# An antibody Fv against a bacterial DUF2190 protein

The target was a bacterial DUF2190 domain-containing protein, possibly a single domain of it. All structures and binding outcomes here are a model's predictions, not measurements.

Target sequence: MTALTEDKQIELQDGVEKAFPVAASQKIFGGALACVNAAGYALEGSDTAALIFQGIAMNQKDNSSGANGDLDVVIRRKGLVKVILDTAITQANVGDKVYLVDDQTVDVVGETTNDILCGVIVGYIDSTHAWIDIEPAVNQAS

Starting Fv: VH: QVQLQQSGPELVRPGVSVKISCKGSGYTFTKYNIHWVKQSHAESLEWIGVIYPKYDETNYNQKFKDKATMTVDISSSTAYLELARLTSEDSAIYYCARQDHSDQQIKYWGQGTLVTVSS VL: DIVMTQTPKFLLVSAGDKVTITCKASQSIDIMLTWYQQKPGQSPKLLIYYASIRAAGVPDRFTGSGYGTDFTFTISTVQAEDLAVYFCQQNWSAQLTFGGGTKVEIK

Modelled complex:
């Protein structure tokens, strides 16, 4: 019998930011679109197989000479972020999904190899810049 | 298609230096890191180091810090490995190899450069 | 440095045999293990990364498994073209290290 019969004191976090161990040989800049690899270690976002988008790195972490997990990076998992579009867009692209190209650049459907979802366009700025909402992408299971 | 073309074989005397080239083509040179690997015999691979062309930064295996110098020339998309004060123990095949994006998955290898140090 | 101990050093097999190569790490490397094939006179070729994921174009007969310190590479039905030296390599650390290699010969 495992159902509660009294109040439980629980440990809670608001889930906006989470620390992740950094992958070996990785240098992550603050503001980077960030992923974890198949082993669960954080690295910069790219169009690379087996990466899972996690959010925005909050500060620089230089693990370029270290092993997996020698440093942690704080990743913000919610919010709107300004990104570069590799393919030109218009106002009509508001609502479209975008996929990783690199740690600051995204592209629309059909323009990436591994199709790693990183957000939804919510604001048009110009043909090469947009606001994206990262939360829909962060909430997806691999 | 991605290619790494290395310079030809070197036959050199002990005590001199040699500089091996590795020209990358079919990709944006500054986006990918270049590793150097030594093969002394068929069953011996040793990592020498990695160079980050965008930042001109290097990370060496401690064993090779006083032997090897890695550089790049971005304008020619070429990486270089210089080996100093050669001895017979430096006789080997030297490979350049490109990392496959932002982790240490090495997929593309040059053809190798044979360095022979003769007395 | 992370030492990669690869066994056996040499295998002489017949076409159609199953080949099994093991690689042991001196500390846990999670799944950060890569397998290469090097045929005579050629550069190393990436076969398997993250211990078990085949690179594009690599035939199904090549498989990898393992976690932590103990890793296994298997050729289910060896073919004459599989004559090569096979290497494991850890990428847990920025200081990459290779196993000592396994030479596979076909009778």
């Amino acid at each position: 019998m495992t159902a509660l019969t009294e109040d439980k004191q629980i440990e809670l976090q608001d889930g906006v930011e989470k620390a992740f161990p950094v992958a070996a040989s990785q240098k992550i800049f603050g503001g980077a679109l960030a992923c974890v690899n198949a082993a669960g270690y954080a690295l910069e976002g790219s169009d690379t197989a087996a990466l899972i988008f996690q959010g925005i790195a909050m500060n620089q972490k230089d693990n370029s000479s270290g092993a997996n997990g020698d440093l942690d990076v704080v990743i913000r998992r919610k919010g709107l972020v300004k990104v570069i579009l590799d393919t030109a867009i218009t106002q009509a692209n508001v609502g479209d999904k975008v996929y990783l190209v690199d740690d600051q650049t995204v592209d629309v459907v059909g323009e990436t190899t591994n199709d790693i979802l990183c957000g939804v366009i919510v604001g048009y700025i110009d043909s090469t810049h947009a606001w994206i909402d990262i939360e829909p992408a962060v909430n997806q299971a691999s | 298609q991605v290619q790494l073309q290395q310079s030809g074989p070197e036959l050199v005397r002990p005590g001199v230096s040699v500089k091996i080239s590795c020209k990358g083509s079919g990709y944006t040179f500054t986006k990918y890191n270049i590793h150097w690997v030594k093969q002394s015999h068929a069953e011996s691979l040793e990592w020498i180091g990695v160079i980050y062309p965008k930042y001109d930064e290097t990370n060496y295996n401690q064993k090779f810090k006083d032997k090897a110098t890695m550089t790049v020339d971005i304008s020619s998309s070429t990486a270089y490995l210089e080996l100093a004060r050669l001895t017979s123990e430096d006789s080997a095949i030297y490979y350049c190899a490109r990392q496959d994006h932002s982790d240490q998955q090495i997929k593309y290898w040059g053809q190798g450069t044979l360095v022979t140090v003769s007395s | 440095d992370i030492v990669m101990t690869q066994t056996p050093k040499f295998l002489l097999v017949s076409a159609g045999d199953k080949v099994t190569i093991t690689c042991k790490a001196s500390q846990s490397i999670d799944i950060m293990l890569t397998w290469y094939q090097q045929k005579p006179g050629q550069s190393p070729k990436l076969l398997i990364y993250y211990a078990s994921i085949r690179a594009a174009g690599v035939p199904d007969r090549f498989t990898g498994s393992g976690y932590g310190t103990d890793f296994t590479f298997t050729i289910s039905t060896v073919q004459a073209e599989d004559l090569a030296v096979y290497f494991c390599q850890q990428n847990w650390s920025a200081q990459l290290t290779f196993g000592g290699g396994t030479k596979v010969e076909i009778k």

Numbering runs sequentially along each chain rather than following an antibody scheme. Binder residues are marked VH or VL, and unmarked residues belong to the target.

The starting Fv sat mostly on target loops. In CDR-H2, VH Tyr55 lay against Phe29, VH Glu57 formed a salt bridge with Lys27, and VH Asn59 touched Ser65. In CDR-H3, VH His101 met Ser46, VH Ser102 met Glu44, and VH Gln104 met Ser25.

VL Ile31 (CDR-L1) and VL Tyr50 (CDR-L2) together covered Asn37, Ala38 and Ala39. In CDR-L3, VL Trp92 rested on Tyr41 and Asn68, while VL Ala94 lay against Ser25 and Ser65. Their backbones hydrogen-bonded to Asn68 and Gly66, respectively.

## Round 1

VH Y52F/Y55F ranked better than the start and was carried forward. VH Tyr52 had only grazed Ser25 and Ser64, whereas phenylalanine settled against Ser64. VH Phe55 kept the Phe29 contact and added Lys27. Neither hydroxyl had hydrogen-bonded to the target, so removing them may have eased burial of the rings.

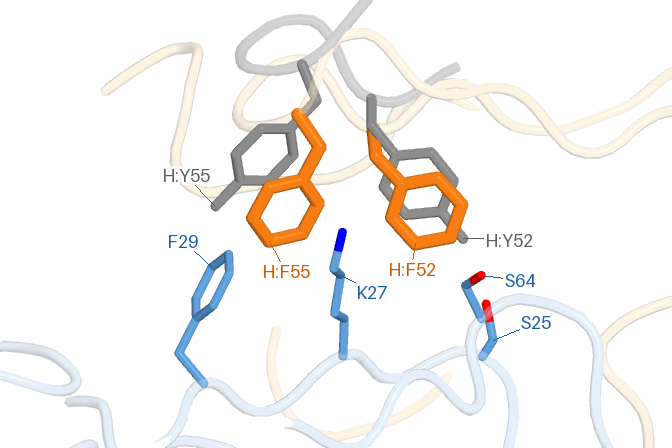
VH Y52F/Y55F near target Ser25, Lys27, Phe29 and Ser64, with old side chains gray, new ones orange and target residues blue. Each close-up shows one of several predicted models, with close polar atoms joined by dashes; the text counts only contacts that most of the models share.

## Round 2

VH F52L/F55V/N59D ranked far worse than the best design so far and was dropped. The model could not place the variant reliably. Smaller aliphatic side chains may have covered Ser64, Lys27 and Phe29 less well than the rings, but the new charge beside Ser65 could also have contributed.

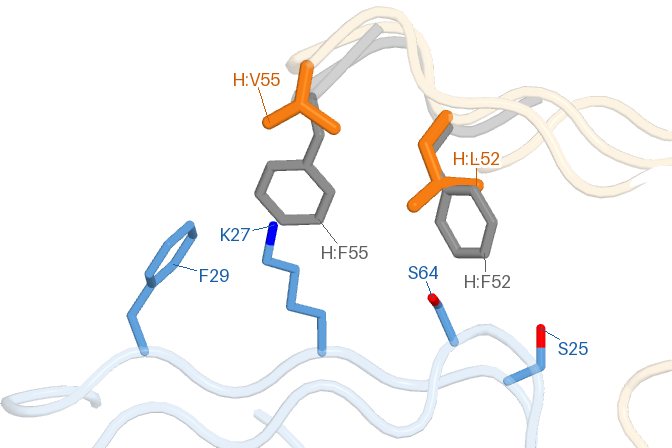
VH F52L/F55V, overlaid on the earlier pose, near target Ser25, Lys27, Phe29 and Ser64.

## Round 3

VH F52D with VL S93N was predicted to be highly damaging and was discarded. No dependable pose emerged. VL Ser93 had only brushed Ala24, Gly66 and Ala67. Replacing the ring against Ser64 with a carboxylate, which is costly to bury, seems the likelier cause, though neither swap was tested alone.

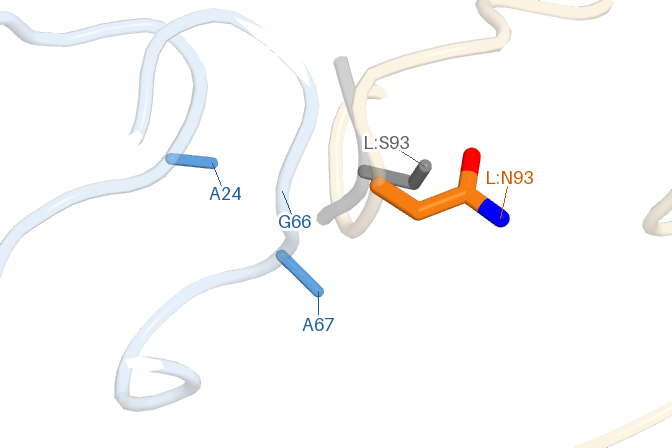
VL S93N, overlaid on the earlier pose, near target Ala24, Gly66 and Ala67.

## Round 4

With VH F55W/N59Y and VL Y50I, predicted affinity was much lower, and the swaps were not kept. The larger VH side chains retained their partners, but VL Ile50 scarcely reached Ala38, where tyrosine had rested. The pose shifted, costing VH Gln104 its Ser25 contact and VL Trp92 one of its hydrogen bonds to Asn68. Added bulk on one side and lost coverage on the other may have displaced the Fv.

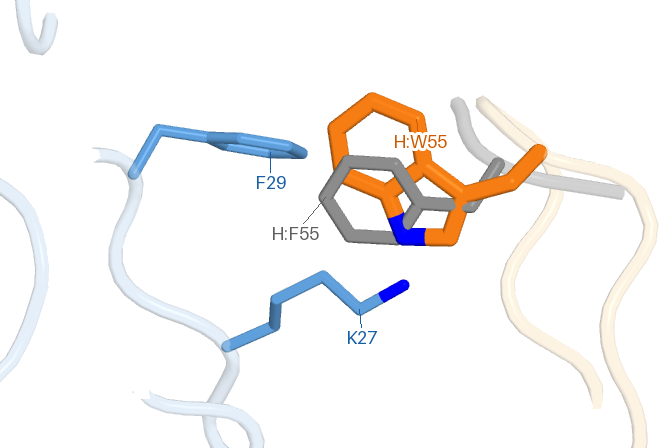
VH F55W beside target Lys27 and Phe29.

## Round 5

VH S102A/I106L with VL A94S was predicted to be advantageous and became the best design so far. VL Ser94 kept alanine's contacts and added hydrogen bonds to the backbone of Ser65 and Gly66, a job well suited to a short hydroxyl side chain. VH Ser102 had by now lain against Thr48 and Leu51, and alanine took a more hydrophobic setting against Leu43 and Leu51. VH Asp103 gained a hydrogen bond to Asn37, while VH position 106 made no lasting contact before or after. The credit cannot be divided among the swaps.

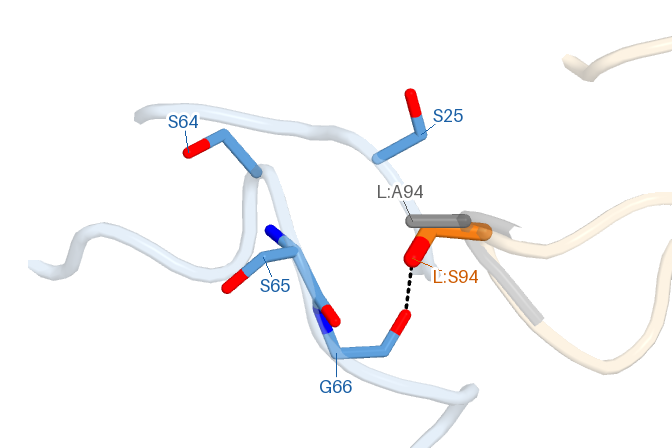
VL A94S beside target Ser25, Ser64, Ser65 and Gly66.

## Round 6

VH N59S with VL S94G was much less likely to bind, by the model, and was set aside. Its placement was uncertain. Both swaps shortened residues touching Ser65, and glycine removed the hydroxyl that had bonded to the target backbone. It may also have loosened CDR-L3.

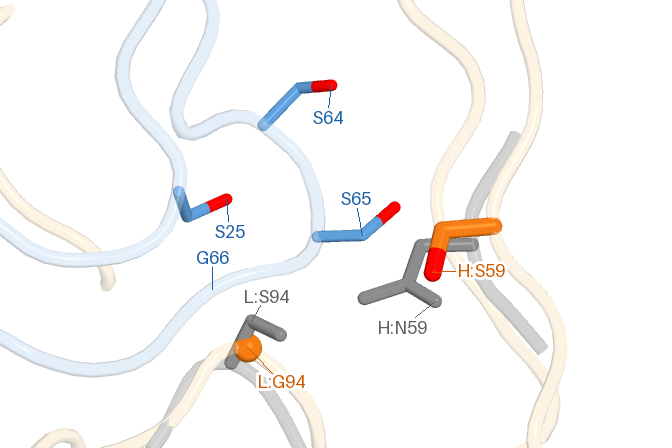
VH N59S and VL S94G near target Ser25, Ser64, Ser65 and Gly66.

## Round 7

VH N59L/D103L with VL S94D ranked far worse and was dropped. With no trustworthy pose, only chemistry offers clues. Leucine could not reproduce the bond from VH Asp103 to Asn37, and at VH 59 it offered Ser65 a nonpolar neighbour. Aspartate, unlike serine, ordinarily cannot donate a hydrogen bond to a backbone carbonyl.

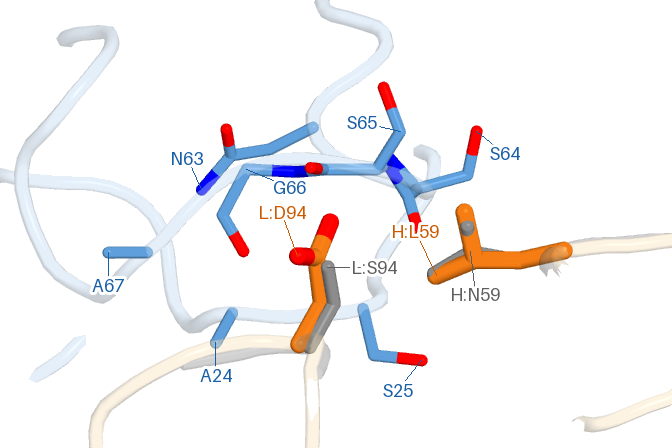
VH N59L and VL S94D, overlaid on the earlier pose, near target Ala24, Ser25 and the Asn63 to Ala67 loop.

## Round 8

VL D30G/S94Y lowered predicted affinity and was not retained. VL Gly30 lost aspartate's faint contact with Tyr41. VL Tyr94 preserved the backbone pairing with Gly66 but not serine's side-chain hydrogen bonds, a plausible cost. VL Met32 also left Ala39. VH Asn59 traded close packing for a hydrogen bond to Ser65, and VH Glu57 escaped the like charge of Asp62, but these changes did not compensate.

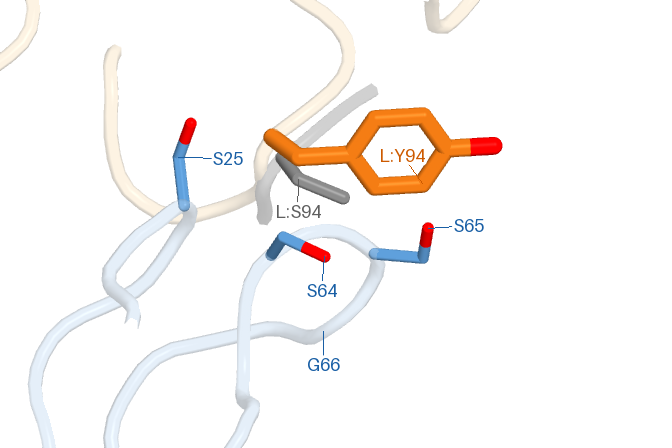
VL S94Y beside target Ser25, Ser64, Ser65 and Gly66.

## Round 9

VH H101Y/D103E ranked worse and was left behind. VH His101 had only skimmed Thr48, whereas tyrosine lay against Glu44, Ser46 and Asp102. The longer VH Glu103 touched Leu43 but lost the hydrogen bond to Asn37. That bond, and its precise reach, may have been worth more than the extra packing.

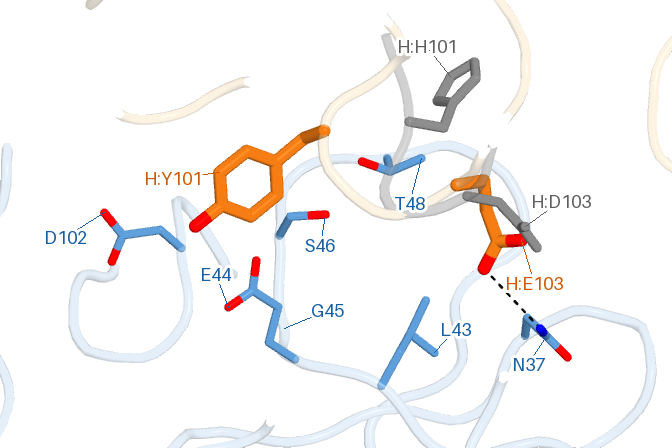
VH H101Y/D103E, with the old binder overlaid on the new pose, near target Asn37, Leu43, Glu44, Ser46, Thr48 and Asp102.

## Round 10

VH E57N with VL I31Y was less likely to bind, by the model, and was discarded. VH Asn57 merely brushed Ser64, shedding both the repulsion from Asp62 and the salt bridge with Lys27. VL Tyr31 touched Ala39 as isoleucine had. VH His101 gained a backbone hydrogen bond to Gln26, while VL Trp92 lost one to Asn68. The salt bridge may have outweighed the repulsion that came with it.

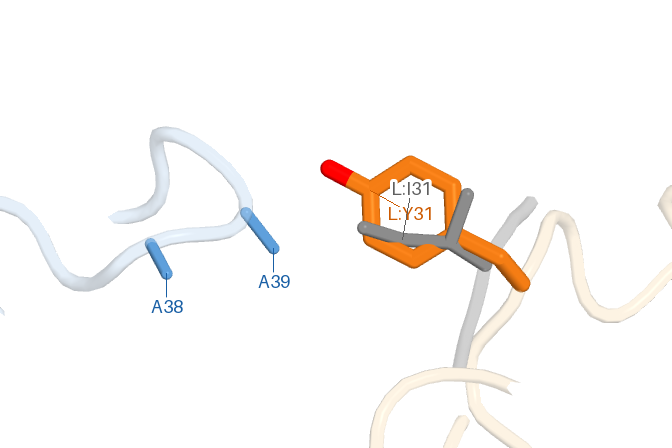
VL I31Y beside target Ala38 and Ala39.

## Round 11

VH F55W/D103K with VL D30R was predicted to be severely damaging and was dropped. The model found no convincing arrangement. Besides enlarging the ring against Lys27 and Phe29, the swaps reversed the charges facing Asn37 and Tyr41. Long basic side chains may have fitted poorly there.

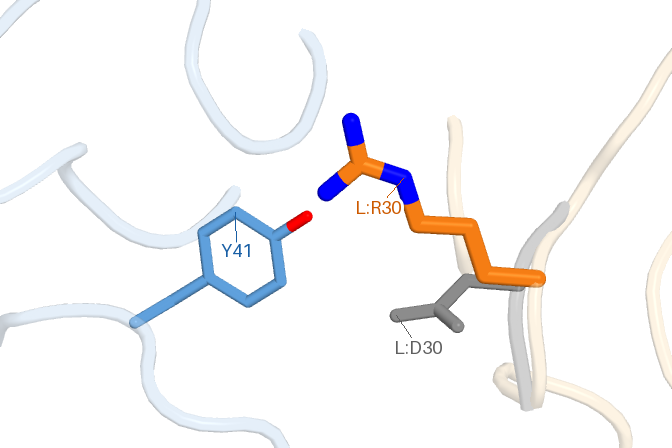
VL D30R, overlaid on the earlier pose, beside target Tyr41.

## Round 12

VH F55W/A102F with VL S94D ranked far worse and was not kept. Again the pose was unresolved. Phenylalanine may have crowded the space beside Leu43 and Leu51, but the other swaps had each appeared in much poorer designs already, so the cause remained open.

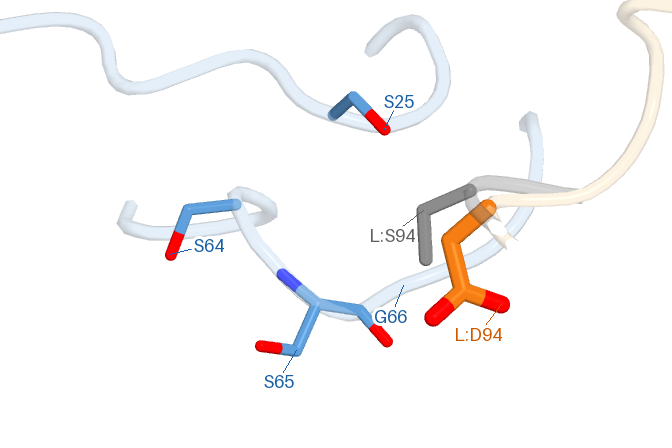
VL S94D near target Ser25, Ser64, Ser65 and Gly66.

## Round 13

VH K54R with VL D30E raised predicted affinity, and both swaps were carried forward. VH Lys54 had hardly reached Glu44 and the target's Asp103, whereas arginine formed salt bridges with both. VL Glu30 turned a glancing contact with Tyr41 into a hydrogen bond. Extra reach plausibly helped in each case, and arginine's broad guanidinium group suits neighbouring carboxylates. VL Tyr50 also gained Ala39, although VL Met32 left Tyr41 and VL Trp92 lost one of its hydrogen bonds to Asn68.

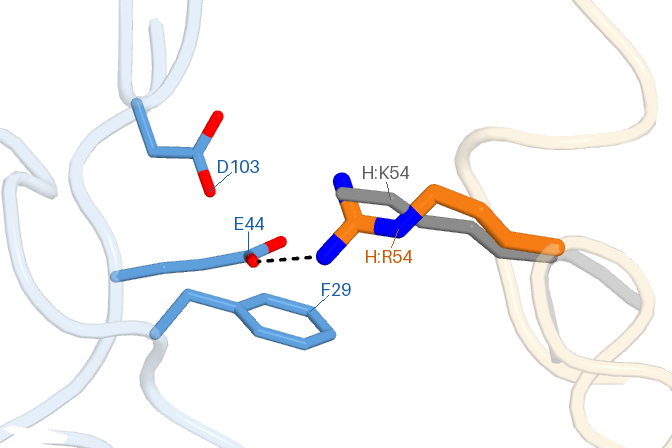
VH K54R near target Phe29, Glu44 and Asp103.

## Round 14

VH E57D/H101P ranked worse than the new best design and was dropped. The shorter VH Asp57 lost the Lys27 salt bridge yet stayed near Asp62. VH His101 had by now hydrogen-bonded to Glu44 and rested against Ser46 and Thr48, but proline only grazed Gln26 and Leu43. The bond from VH Asp103 to Asn37 also vanished, as did packing at Ser25 and Ala39. New contacts from VH Gln104 to the Ala24 backbone and VL Met32 to Tyr41 apparently fell short of covering these losses.

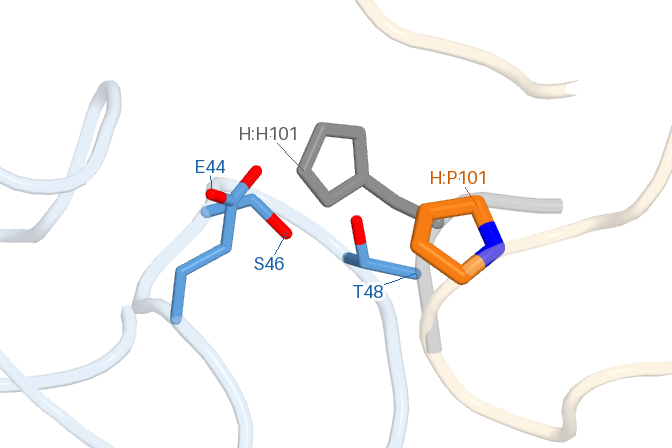
VH H101P near target Glu44, Ser46 and Thr48.

## Round 15

For VH A102Y with VL Y50F/W92F, predicted affinity was far lower, and the swaps were discarded. VH Ala102 had by now sat loosely among Gln26, Asn37, Leu43, Thr48 and Leu51. Tyrosine lay against Gln26 and Glu44, with a backbone hydrogen bond to Gln26, and VH Gln104 gained a bond to Ser25. VL Phe50 kept Ala38 but exchanged Ala39 for Asn37. VL Phe92 held Ala67 and Asn68 but lost Tyr41. The smaller ring may have mattered, although the contacts do not fully explain so large a fall.

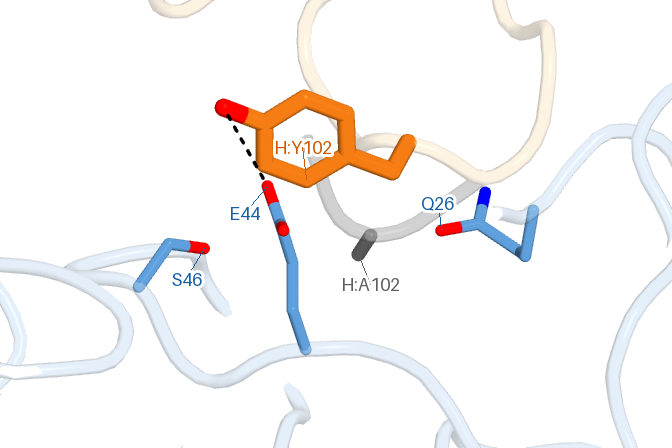
VH A102Y, with the old binder overlaid on the new pose, near target Gln26, Glu44 and Ser46.

## Round 16

VH E57I with VL Y50R was predicted to be strongly damaging and was not retained. No reliable pose was obtained. Isoleucine could not pair with Lys27, and arginine brought a charge to the small nonpolar patch of Ala38 and Ala39. Either could have contributed.

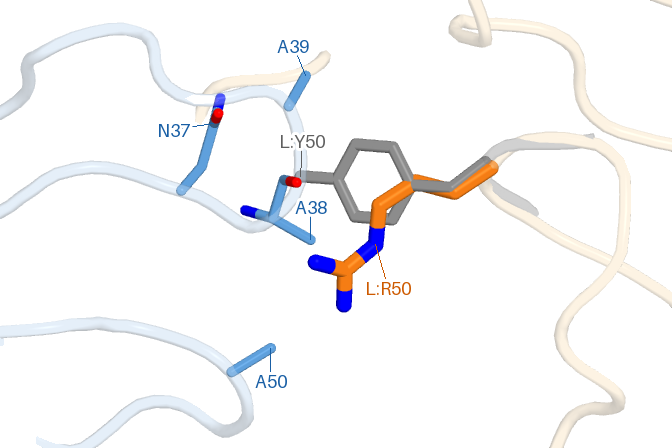
VL Y50R, overlaid on the earlier pose, near target Asn37, Ala38, Ala39 and Ala50.

## The final design

The best design overall came from round 13 and carried VH Y52F/K54R/Y55F/S102A/I106L and VL D30E/A94S. It ranked far better than the start, and its interface was predicted with confidence.

Final Fv: VH: QVQLQQSGPELVRPGVSVKISCKGSGYTFTKYNIHWVKQSHAESLEWIGVIFPRFDETNYNQKFKDKATMTVDISSSTAYLELARLTSEDSAIYYCARQDHADQQLKYWGQGTLVTVSS VL: DIVMTQTPKFLLVSAGDKVTITCKASQSIEIMLTWYQQKPGQSPKLLIYYASIRAAGVPDRFTGSGYGTDFTFTISTVQAEDLAVYFCQQNWSSQLTFGGGTKVEIK

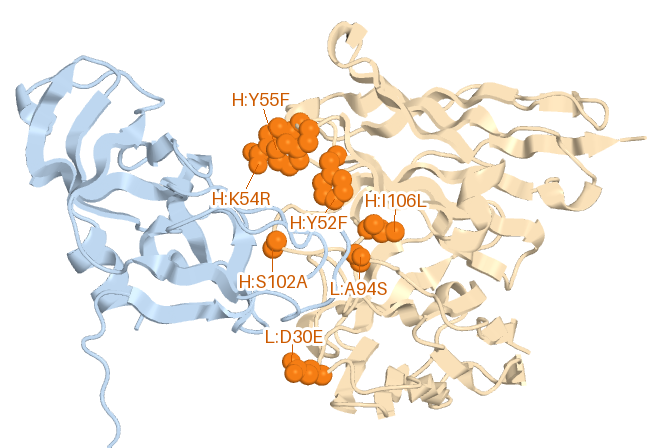
The final complex, with the target pale blue, the binder pale orange and side chains that differ from the start as orange spheres.

## What this target wants

Because swaps always came in groups, preferences at individual positions are inferences.

The predictions favored rings for packing: phenylalanine at VH 52 against Ser64 and at VH 55 against Lys27 and Phe29, VL Tyr50 over Ala38 and Ala39, and VL Trp92 across Tyr41, Ala67 and Asn68. VL Ile31, VH Asn59 and VH Gln104 added contacts with Ala39, Ser65 and Ser25, respectively.

They also favored polar side chains of the right length. VH Arg54, VH Lys31 and VH His101 served the acidic patch of target Glu44, Asp102 and Asp103. VH Glu57 reached Lys27, VH Asp103 bonded to Asn37, and VL Glu30 bonded to Tyr41. A small hydroxyl at VL 94 suited the backbone of Ser65 and Gly66, while CDR-L3's own backbone paired with Gly66 and Asn68.

The predictions argued against large rings at VH 102, tryptophan at VH 55, and aliphatic or charged replacements for the packing rings. Designs also ranked worse whenever they gave up VH Glu57, VH Asp103 or VL Ser94, even when they gained contacts elsewhere.